Designing an antibody against SlyA

The target is SlyA, a transcriptional regulator from Clostridium. The site is a largely helical surface that mixes hydrophobic side chains with charged and polar ones.

Target sequence: MFESYDQDIGMLTNKISKKLIYYVNSNLEKFNLTTEQWVVLLNLSKQNKISQKLLAKLSGKDQSTLTRILDILERKNFIERHPSKEDRRSFAIHITETGLKITEQVIPFLDELFNNLLEDISYEKLKIYNEVLLKIDNNINKLQ

Starting antibody Fv: VH: QVQLQESGPGLVKPSETLSLTCTVSGFFHGFSYFHWVRQAPGKGLEWLGVINIDGRTYYNTPFTSRLTISVDTSKNQFSLKLSSVTAADTAVYYCARSNGTYIQHWGQGTLVTVSS VL: EIVLTQSPDFQSVTPKEKVTITCRASQSIIDFLHWYQQKPDQSPKLLIKHADTLESGIPSRFSGSGSGTDFTLTINSLEAEDAATYYCQQGVSWRLTFGQGTKLEIK

Folding the sequences together gives this model.
């Protein structure tokens, strides 16, 4: 029995999300990456040579935030910006060989990290949790 | 507790396909990785490849043309097929499970001899 | 391919001595270096993960150190049961490799 949905669902989810972000950021320091940078790099590794507009959509970021992250990733030689032949004011974002190598290292490490975090939680409960999160997201979108 | 057991023929003829199955007790929990590692008599450990629960594989470079690793989640099993074997493929074959980049759980191993 | 070179290949040791085994990687593997013990006719057993983290249930006389390319396994005050072959393994990405092994025997 819940005491309050605001406290037992809303506030708790926010608190745990912040803890999770701090924990993952701390563990990504050995790769010289933050969680925000990782999300962008991972999405690009899955779908290369795409526009900044599409990459912003895939990564859940506005254009100015994405530009800052792309500047950082480019300085690290993980990505390159290439002018579009069809629109010289736009860029196609490319992951480099170095960016692919770091992605290949981070993925198995994060799998290890999350396997430890999810210890003693059944796969069935994780599936239900994922479904609940997606439904809440959809309800928020309908109410806005 | 996680336990792994290799099974399959202990003798394989040259040019044929080596086929092994690993049965994992305690079910496929979490996001585990399933490995095959072999050890020729008197030699060191040689990693062959890995498969995750959704079927994605990574193979050691010398074996990419001959090796197939697969998983059957309904049977809690994963398997190895190594084609075109020679005497150099004679080894103890281990199945193993990891939750990351190090291997925590090993089967007891099964000797496979390639001989005419 | 990342090559791991262990040293020595073989060592004959007296109980209670300190033993040091090294592992050198052909390129940086950060801290993704893991150590295993294999006794005769047994499966390998994880000792140390991520260069210096002792696996649960492993005696505290085992320790590891290093990062980048140079790593060390140390056994403080060797016991007779530690006679085995020791392997390092890198897991910086999914193409895992093992060192060639270091065999320890008791004098």
């Amino acid at each position: 029995m819940f005491e309050s949905y605001d406290q037992d669902i809303g506030m708790l989810t926010n608190k745990i999300s912040k803890k999770l972000i701090y924990y993952v950021n701390s563990n990504l320091e050995k790769f010289n990456l933050t969680t925000e940078q990782w999300v962008v790099l991972l999405n690009l590794s899955k779908q290369n040579k795409i526009s900044q507009k599409l990459l912003a959509k895939l990564s859940g970021k506005d254009q100015s935030t994405l530009t800052r992250i792309l500047d950082i990733l480019e300085r690290k030689n993980f990505i390159e910006r290439h002018p579009s032949k069809e629109d010289r004011r736009s860029f196609a974002i490319h992951i480099t060989e170095t960016g692919l190598k770091i992605t290949e290292q981070v993925i198995p490490f994060l799998d290890e990290l999350f396997n430890n975090l999810l210890e003693d939680i059944s796969y069935e409960k994780l599936k239900i949790y994922n479904e609940v999160l997606l439904k809440i997201d959809n309800n928020i979108n309908k109410l806005q | 507790q996680v336990q792994l057991q290799e099974s399959g023929p202990g003798l394989v003829k040259p040019s044929e396909t080596l086929s092994l199955t690993c049965t994992v007790s305690g079910f496929f929990h979490g996001f585990s990785y399933f490995h095959w590692v072999r050890q020729a008599p008197g030699k060191g450990l040689e990693w062959l490849g890995v498969i995750n629960i959704d079927g994605r594989t990574y193979y050691n470079t010398p074996f990419t043309s001959r090796l197939t690793i697969s998983v059957d989640t309904s049977k809690n099993q994963f398997s190895l097929k190594l084609s075109s074997v020679t005497a150099a493929d004679t080894a103890v074959y281990y199945c193993a499970r990891s939750n990351g980049t190090y291997i925590q759980h090993w089967g007891q191993g099964t000797l496979v001899t390639v001989s005419s | 391919e990342i090559v791991l070179t262990q040293s020595p290949d073989f060592q004959s040791v007296t109980p209670k001595e300190k033993v040091t085994i090294t592992c050198r990687a052909s390129q940086s593997i950060i801290d993704f270096l893991h150590w295993y013990q294999q006794k005769p006719d047994q499966s390998p057993k994880l000792l140390i993960k991520h260069a210096d983290t002792l696996e649960s249930g492993i005696p505290s006389r085992f320790s590891g150190s290093g990062s980048g390319t140079d790593f060390t396994l140390t056994i403080n005050s060797l016991e007779a049961e530690d006679a085995a072959t020791y392997y390092c393994q890198q897991g910086v990405s999914w193409r895992l490799t093992f060192g060639q092994g270091t065999k320890l025997e008791i004098k």

Nothing here is measured in a laboratory: structures and effects on binding are all computed. Numbering is sequential along each chain, and antibody residues are labelled heavy or light. Each trial makes replacements in the template, the best design so far.

At the start, the heavy chain meets target P108, D111, E112 and N115, while the light chain meets target K30, F31, Q105, P108, F109 and E112.

Q: What does heavy F31M/Y33I do in CDR-H1?

A: It scores far below the template. Heavy F31 makes a backbone hydrogen bond to target N115, and heavy Y33 both rests against and hydrogen-bonds to target D111. The variant cannot be placed reliably. Losing the tyrosine hydroxyl may matter, but neither replacement is tested alone.

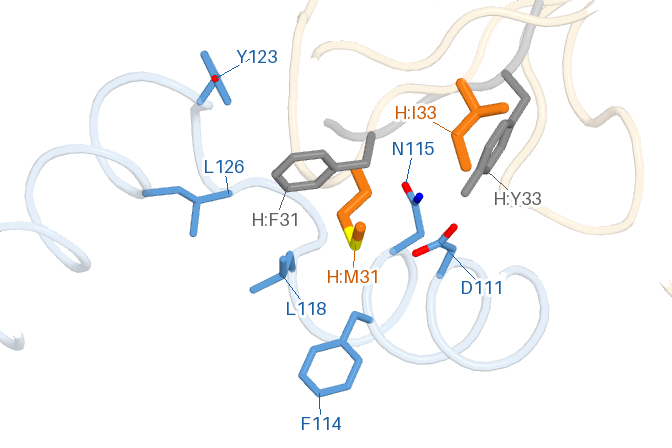
Heavy F31M/Y33I near target D111 and N115, with old side chains gray, new ones orange and target residues blue. Each close-up shows one of several predicted models, with close polar atoms joined by dashes; the discussion ignores those that don't recur across predictions.

Q: How does light S93R fare in CDR-L3?

A: It is predicted to bind much more weakly. The serine only grazes target E104, and the variant has no dependable binding geometry. Arginine may be too large here, despite the nearby negative charge.

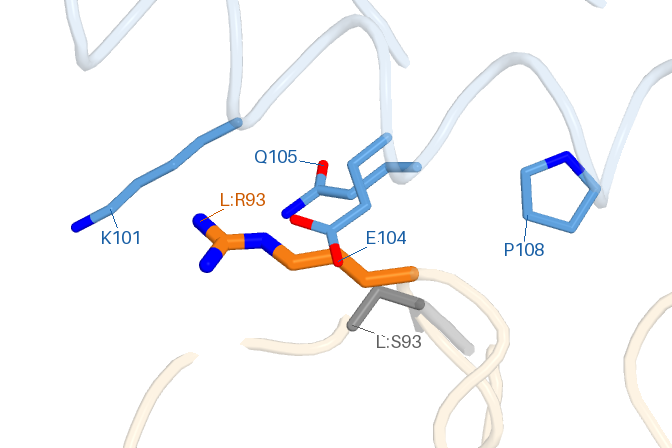
Light S93R, laid onto the earlier pose, near target E104, Q105 and P108.

Q: What about heavy G30V/F31Y in CDR-H1 with light S93G?

A: The modelled interface improves, and all three enter the template. Heavy V30 reaches target Y123, where glycine only brushed target N115. Heavy Y31 keeps the backbone bond to target N115 and now lies against that residue and target D111. Light G93 skims target E104, Q105 and P108, while heavy T101 gains a backbone hydrogen bond to target E112. Added packing plausibly helps, though the credit cannot be divided.

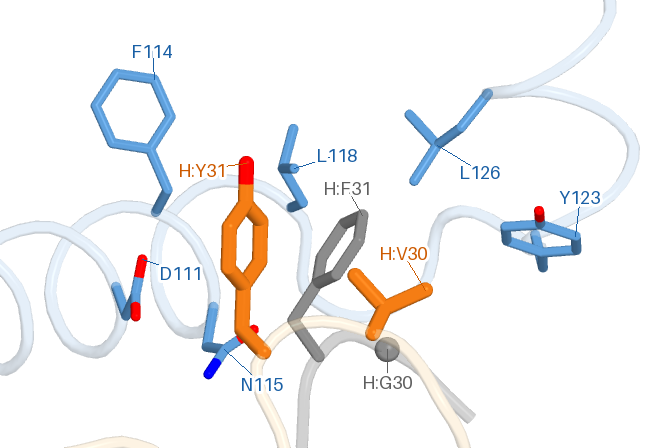
Heavy G30V/F31Y near target D111, N115 and Y123.

Q: What follows from heavy G100I in CDR-H3 with light G93Q?

A: The pair is expected to reduce affinity sharply. Both glycines lightly touch the target around P108, and the variant yields no trustworthy pose. Larger side chains may prevent the loops from approaching closely.

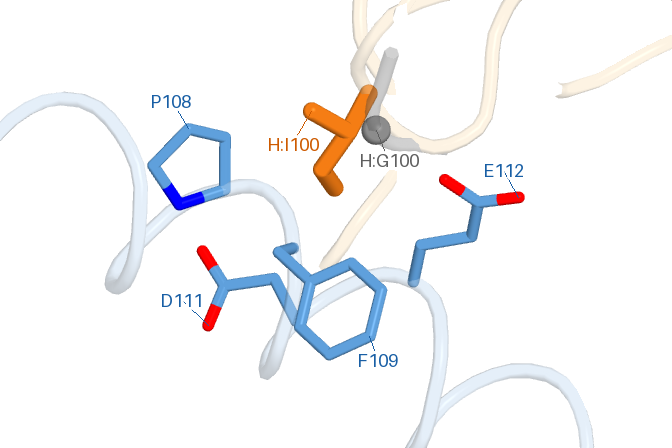
Heavy G100I near target P108 and E112.

Q: What is the effect of light H50N in CDR-L2?

A: It is predicted to weaken binding greatly. Asparagine preserves the hydrogen bond to target E112 but loses histidine's packing against target F109. The ring therefore seems to supply something a polar group alone cannot.

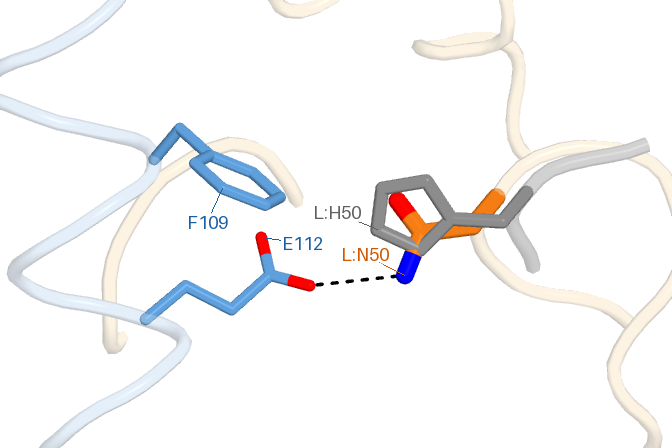
Light H50N beside target F109 and E112.

Q: What happens with light W94A in CDR-L3?

A: It scores about level with the template and is not kept. Tryptophan covers target E104, I107 and P108, whereas alanine scarcely reaches them, and heavy T101 loses its backbone bond to target E112. The contacts do not explain why this costs so little.

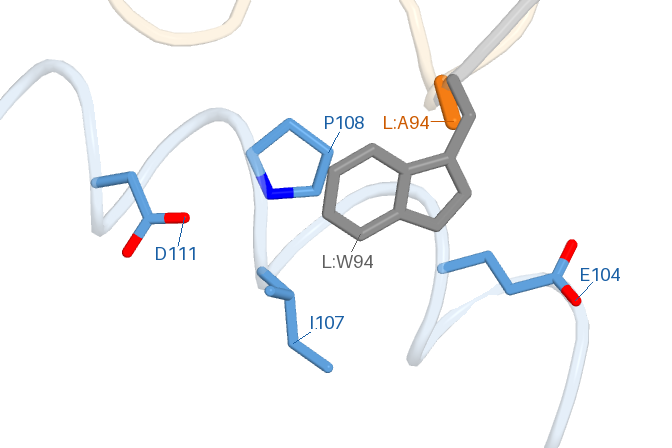
Light W94A near target E104, I107 and P108.

Q: And light V92L, in the same loop?

A: This variant is predicted to bind more tightly and becomes the template. Leucine retains valine's contact with target Q105 and adds target F31. Its extra length probably lets it bury part of that hydrophobic ring.

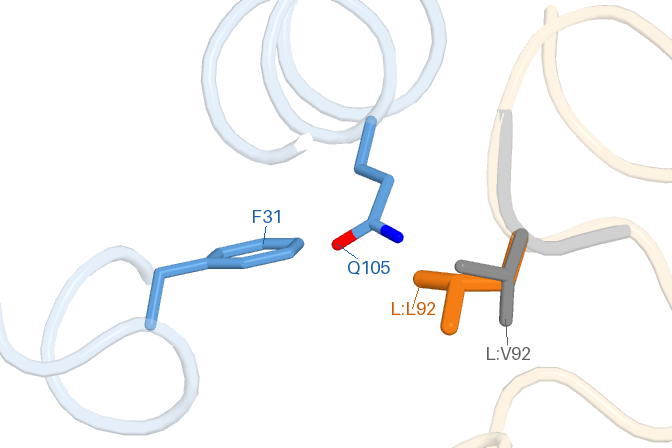
Light V92L beside target F31 and Q105.

Q: What does heavy F28Y in CDR-H1 do alongside light W94A?

A: Predicted binding is essentially unchanged, and the template stays. Neither ring at heavy position 28 steadily contacts the target. Light A94 again gives up tryptophan's packing, and heavy T101 loses its backbone bond. Heavy Y33 gains contact with target P108, perhaps compensating.

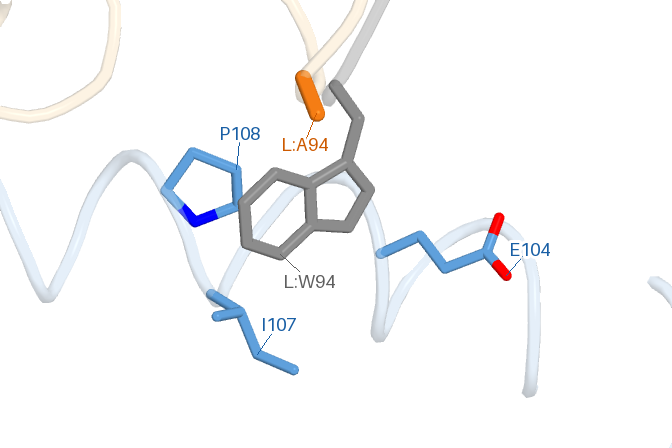
Light W94A with target E104, I107 and P108.

Q: How does light F32V in CDR-L1 compare?

A: It scores below the template. Phenylalanine spans target K30, F31 and F109, while valine holds no steady contact, presumably because it is too short. A new hydrogen bond from light Q27 to target K101 apparently cannot make up the loss.

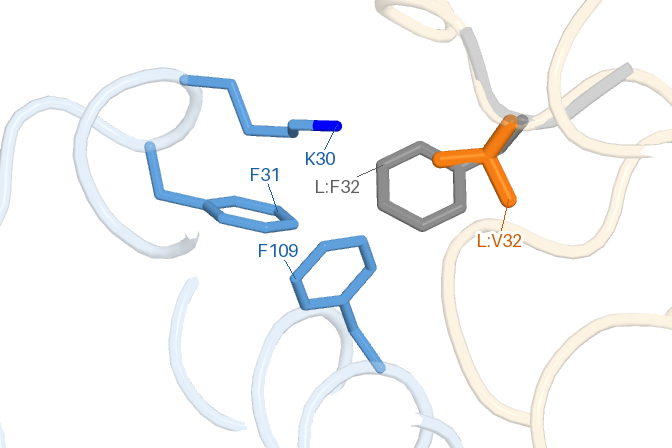
Light F32V near target K30, F31 and F109.

Q: What comes of light D31G/L92K/G93K, across CDR-L1 and CDR-L3?

A: Predicted binding is far weaker, with no reliable placement. The replacements remove light D31's salt bridge to target K30, put a charge where leucine meets target F31 and Q105, and enlarge light position 93. Any of these could contribute.

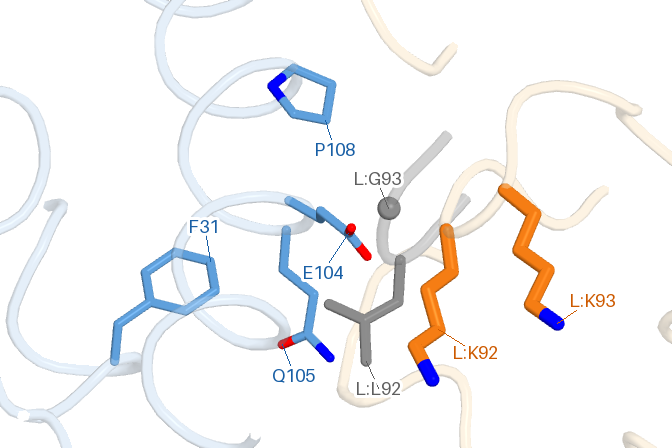
Light L92K/G93K near target F31, E104 and Q105.

Q: What does heavy F28I do?

A: Expected affinity stays about the same, and the replacement is not adopted. Like phenylalanine, isoleucine makes no lasting target contact, which suggests why this position tolerates change.

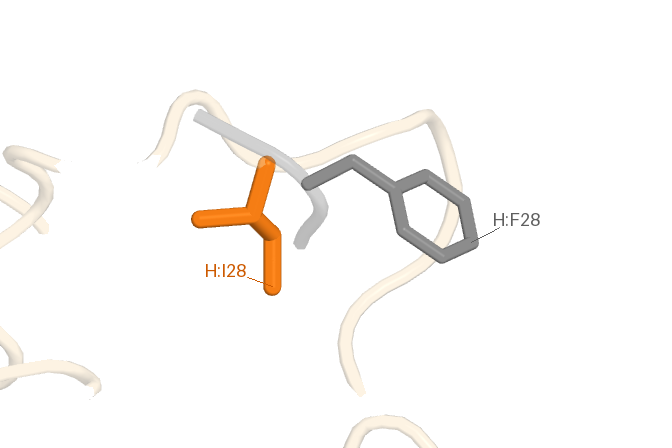
Heavy F28I, with the old binder laid onto the new pose and no target residue close enough to draw.

Q: What about light I30L/F32G in CDR-L1?

A: The modelled interface deteriorates markedly. Light L30 keeps contact with target F31 but loses target K30, and glycine replaces none of the ring's packing. Heavy T101 also stops packing against target F109 and E112, and light L92 loses target F31. This loop may help seat its neighbours.

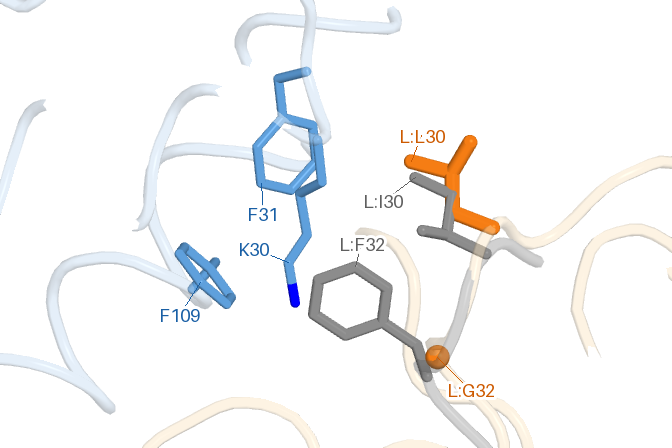
Light I30L/F32G near target K30, F31 and F109.

Q: How does heavy Y102N in CDR-H3 fare with light W94F?

A: The pair is expected to enhance affinity, and both join the template. Light F94 covers target E104, I107 and P108 as tryptophan did, while heavy N102 only grazes target E112, where tyrosine packed. Heavy Y33 gains target P108. Smaller side chains may allow a better fit, but neither replacement is isolated.

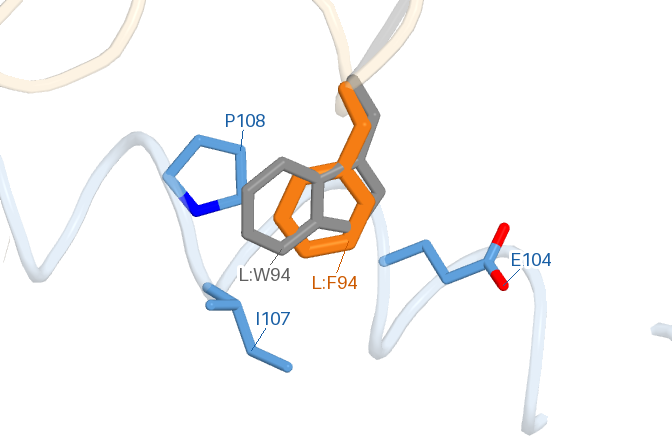
Light W94F near target E104, I107 and P108.

Q: What results from heavy F28Y/Y31N with light G93T?

A: The variant scores far below the template. Heavy Y28 remains without steady contact. Heavy N31 keeps target D111 and makes a backbone bond to target N115 that the current template lacks. Light T93 skims the same residues as glycine. However, heavy Y33 loses target P108 and light L92 loses target F31, suggesting a shifted fit.

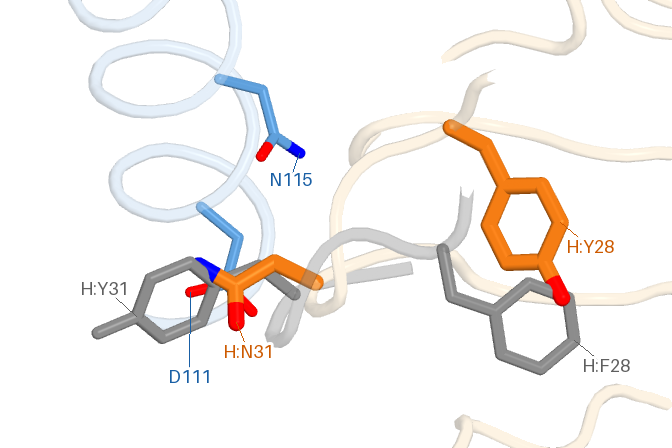
Heavy F28Y/Y31N with target D111 and N115.

Q: And heavy Y31Q/N99L with light G93W?

A: Together they are predicted to weaken binding substantially. Heavy Q31 keeps target D111 and adds a backbone bond to target N115. In CDR-H3, heavy L99 preserves the backbone bonds to target E112 and N115 and the packing against the latter. Light W93 presses on target Q105, but light L92 loses target F31. Bulk at light position 93 may displace its neighbour, though the contacts explain so large a drop only partly.

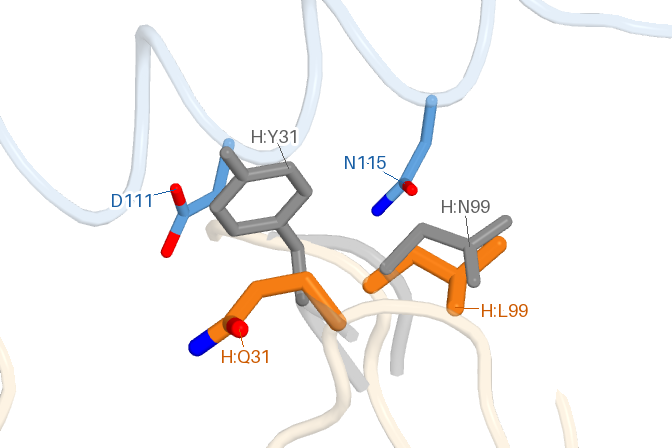
Heavy Y31Q/N99L near target D111 and N115.

The best design overall carries heavy G30V/F31Y/Y102N and light V92L/S93G/W94F. It scores far above the start, and its interface is modelled with confidence.

Final sequence: VH: QVQLQESGPGLVKPSETLSLTCTVSGFFHVYSYFHWVRQAPGKGLEWLGVINIDGRTYYNTPFTSRLTISVDTSKNQFSLKLSSVTAADTAVYYCARSNGTNIQHWGQGTLVTVSS VL: EIVLTQSPDFQSVTPKEKVTITCRASQSIIDFLHWYQQKPDQSPKLLIKHADTLESGIPSRFSGSGSGTDFTLTINSLEAEDAATYYCQQGLGFRLTFGQGTKLEIK

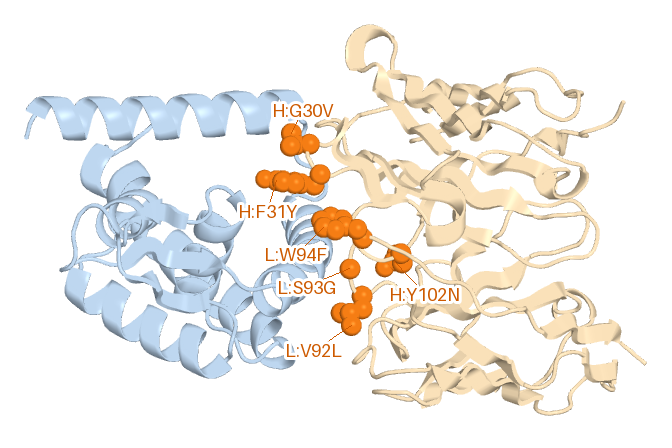
The final complex, with the target pale blue, the binder pale orange and side chains that differ from the start as orange spheres.

Against this target, the predictions favor hydrophobic cover over target F31 and F109: aromatic light F32, aliphatic light I30 and L92, and the ring of light H50, which also hydrogen-bonds to target E112. Acidic light D31 pairs with target K30. Light F94 lies over target I107 and P108, although alanine scores about as well as tryptophan there.

On the heavy chain, the favored design sets V30 against target Y123 and tyrosines 31 and 33 against target D111, while heavy N99 and T101 supply hydrogen bonds around target E112 and N115. Heavy position 28 appears tolerant. The predictions also favor glycine at light position 93 and, less certainly, heavy position 100. They argue against enlarging those residues or removing the rings of light F32 and H50, even when a hydrogen bond is kept or gained.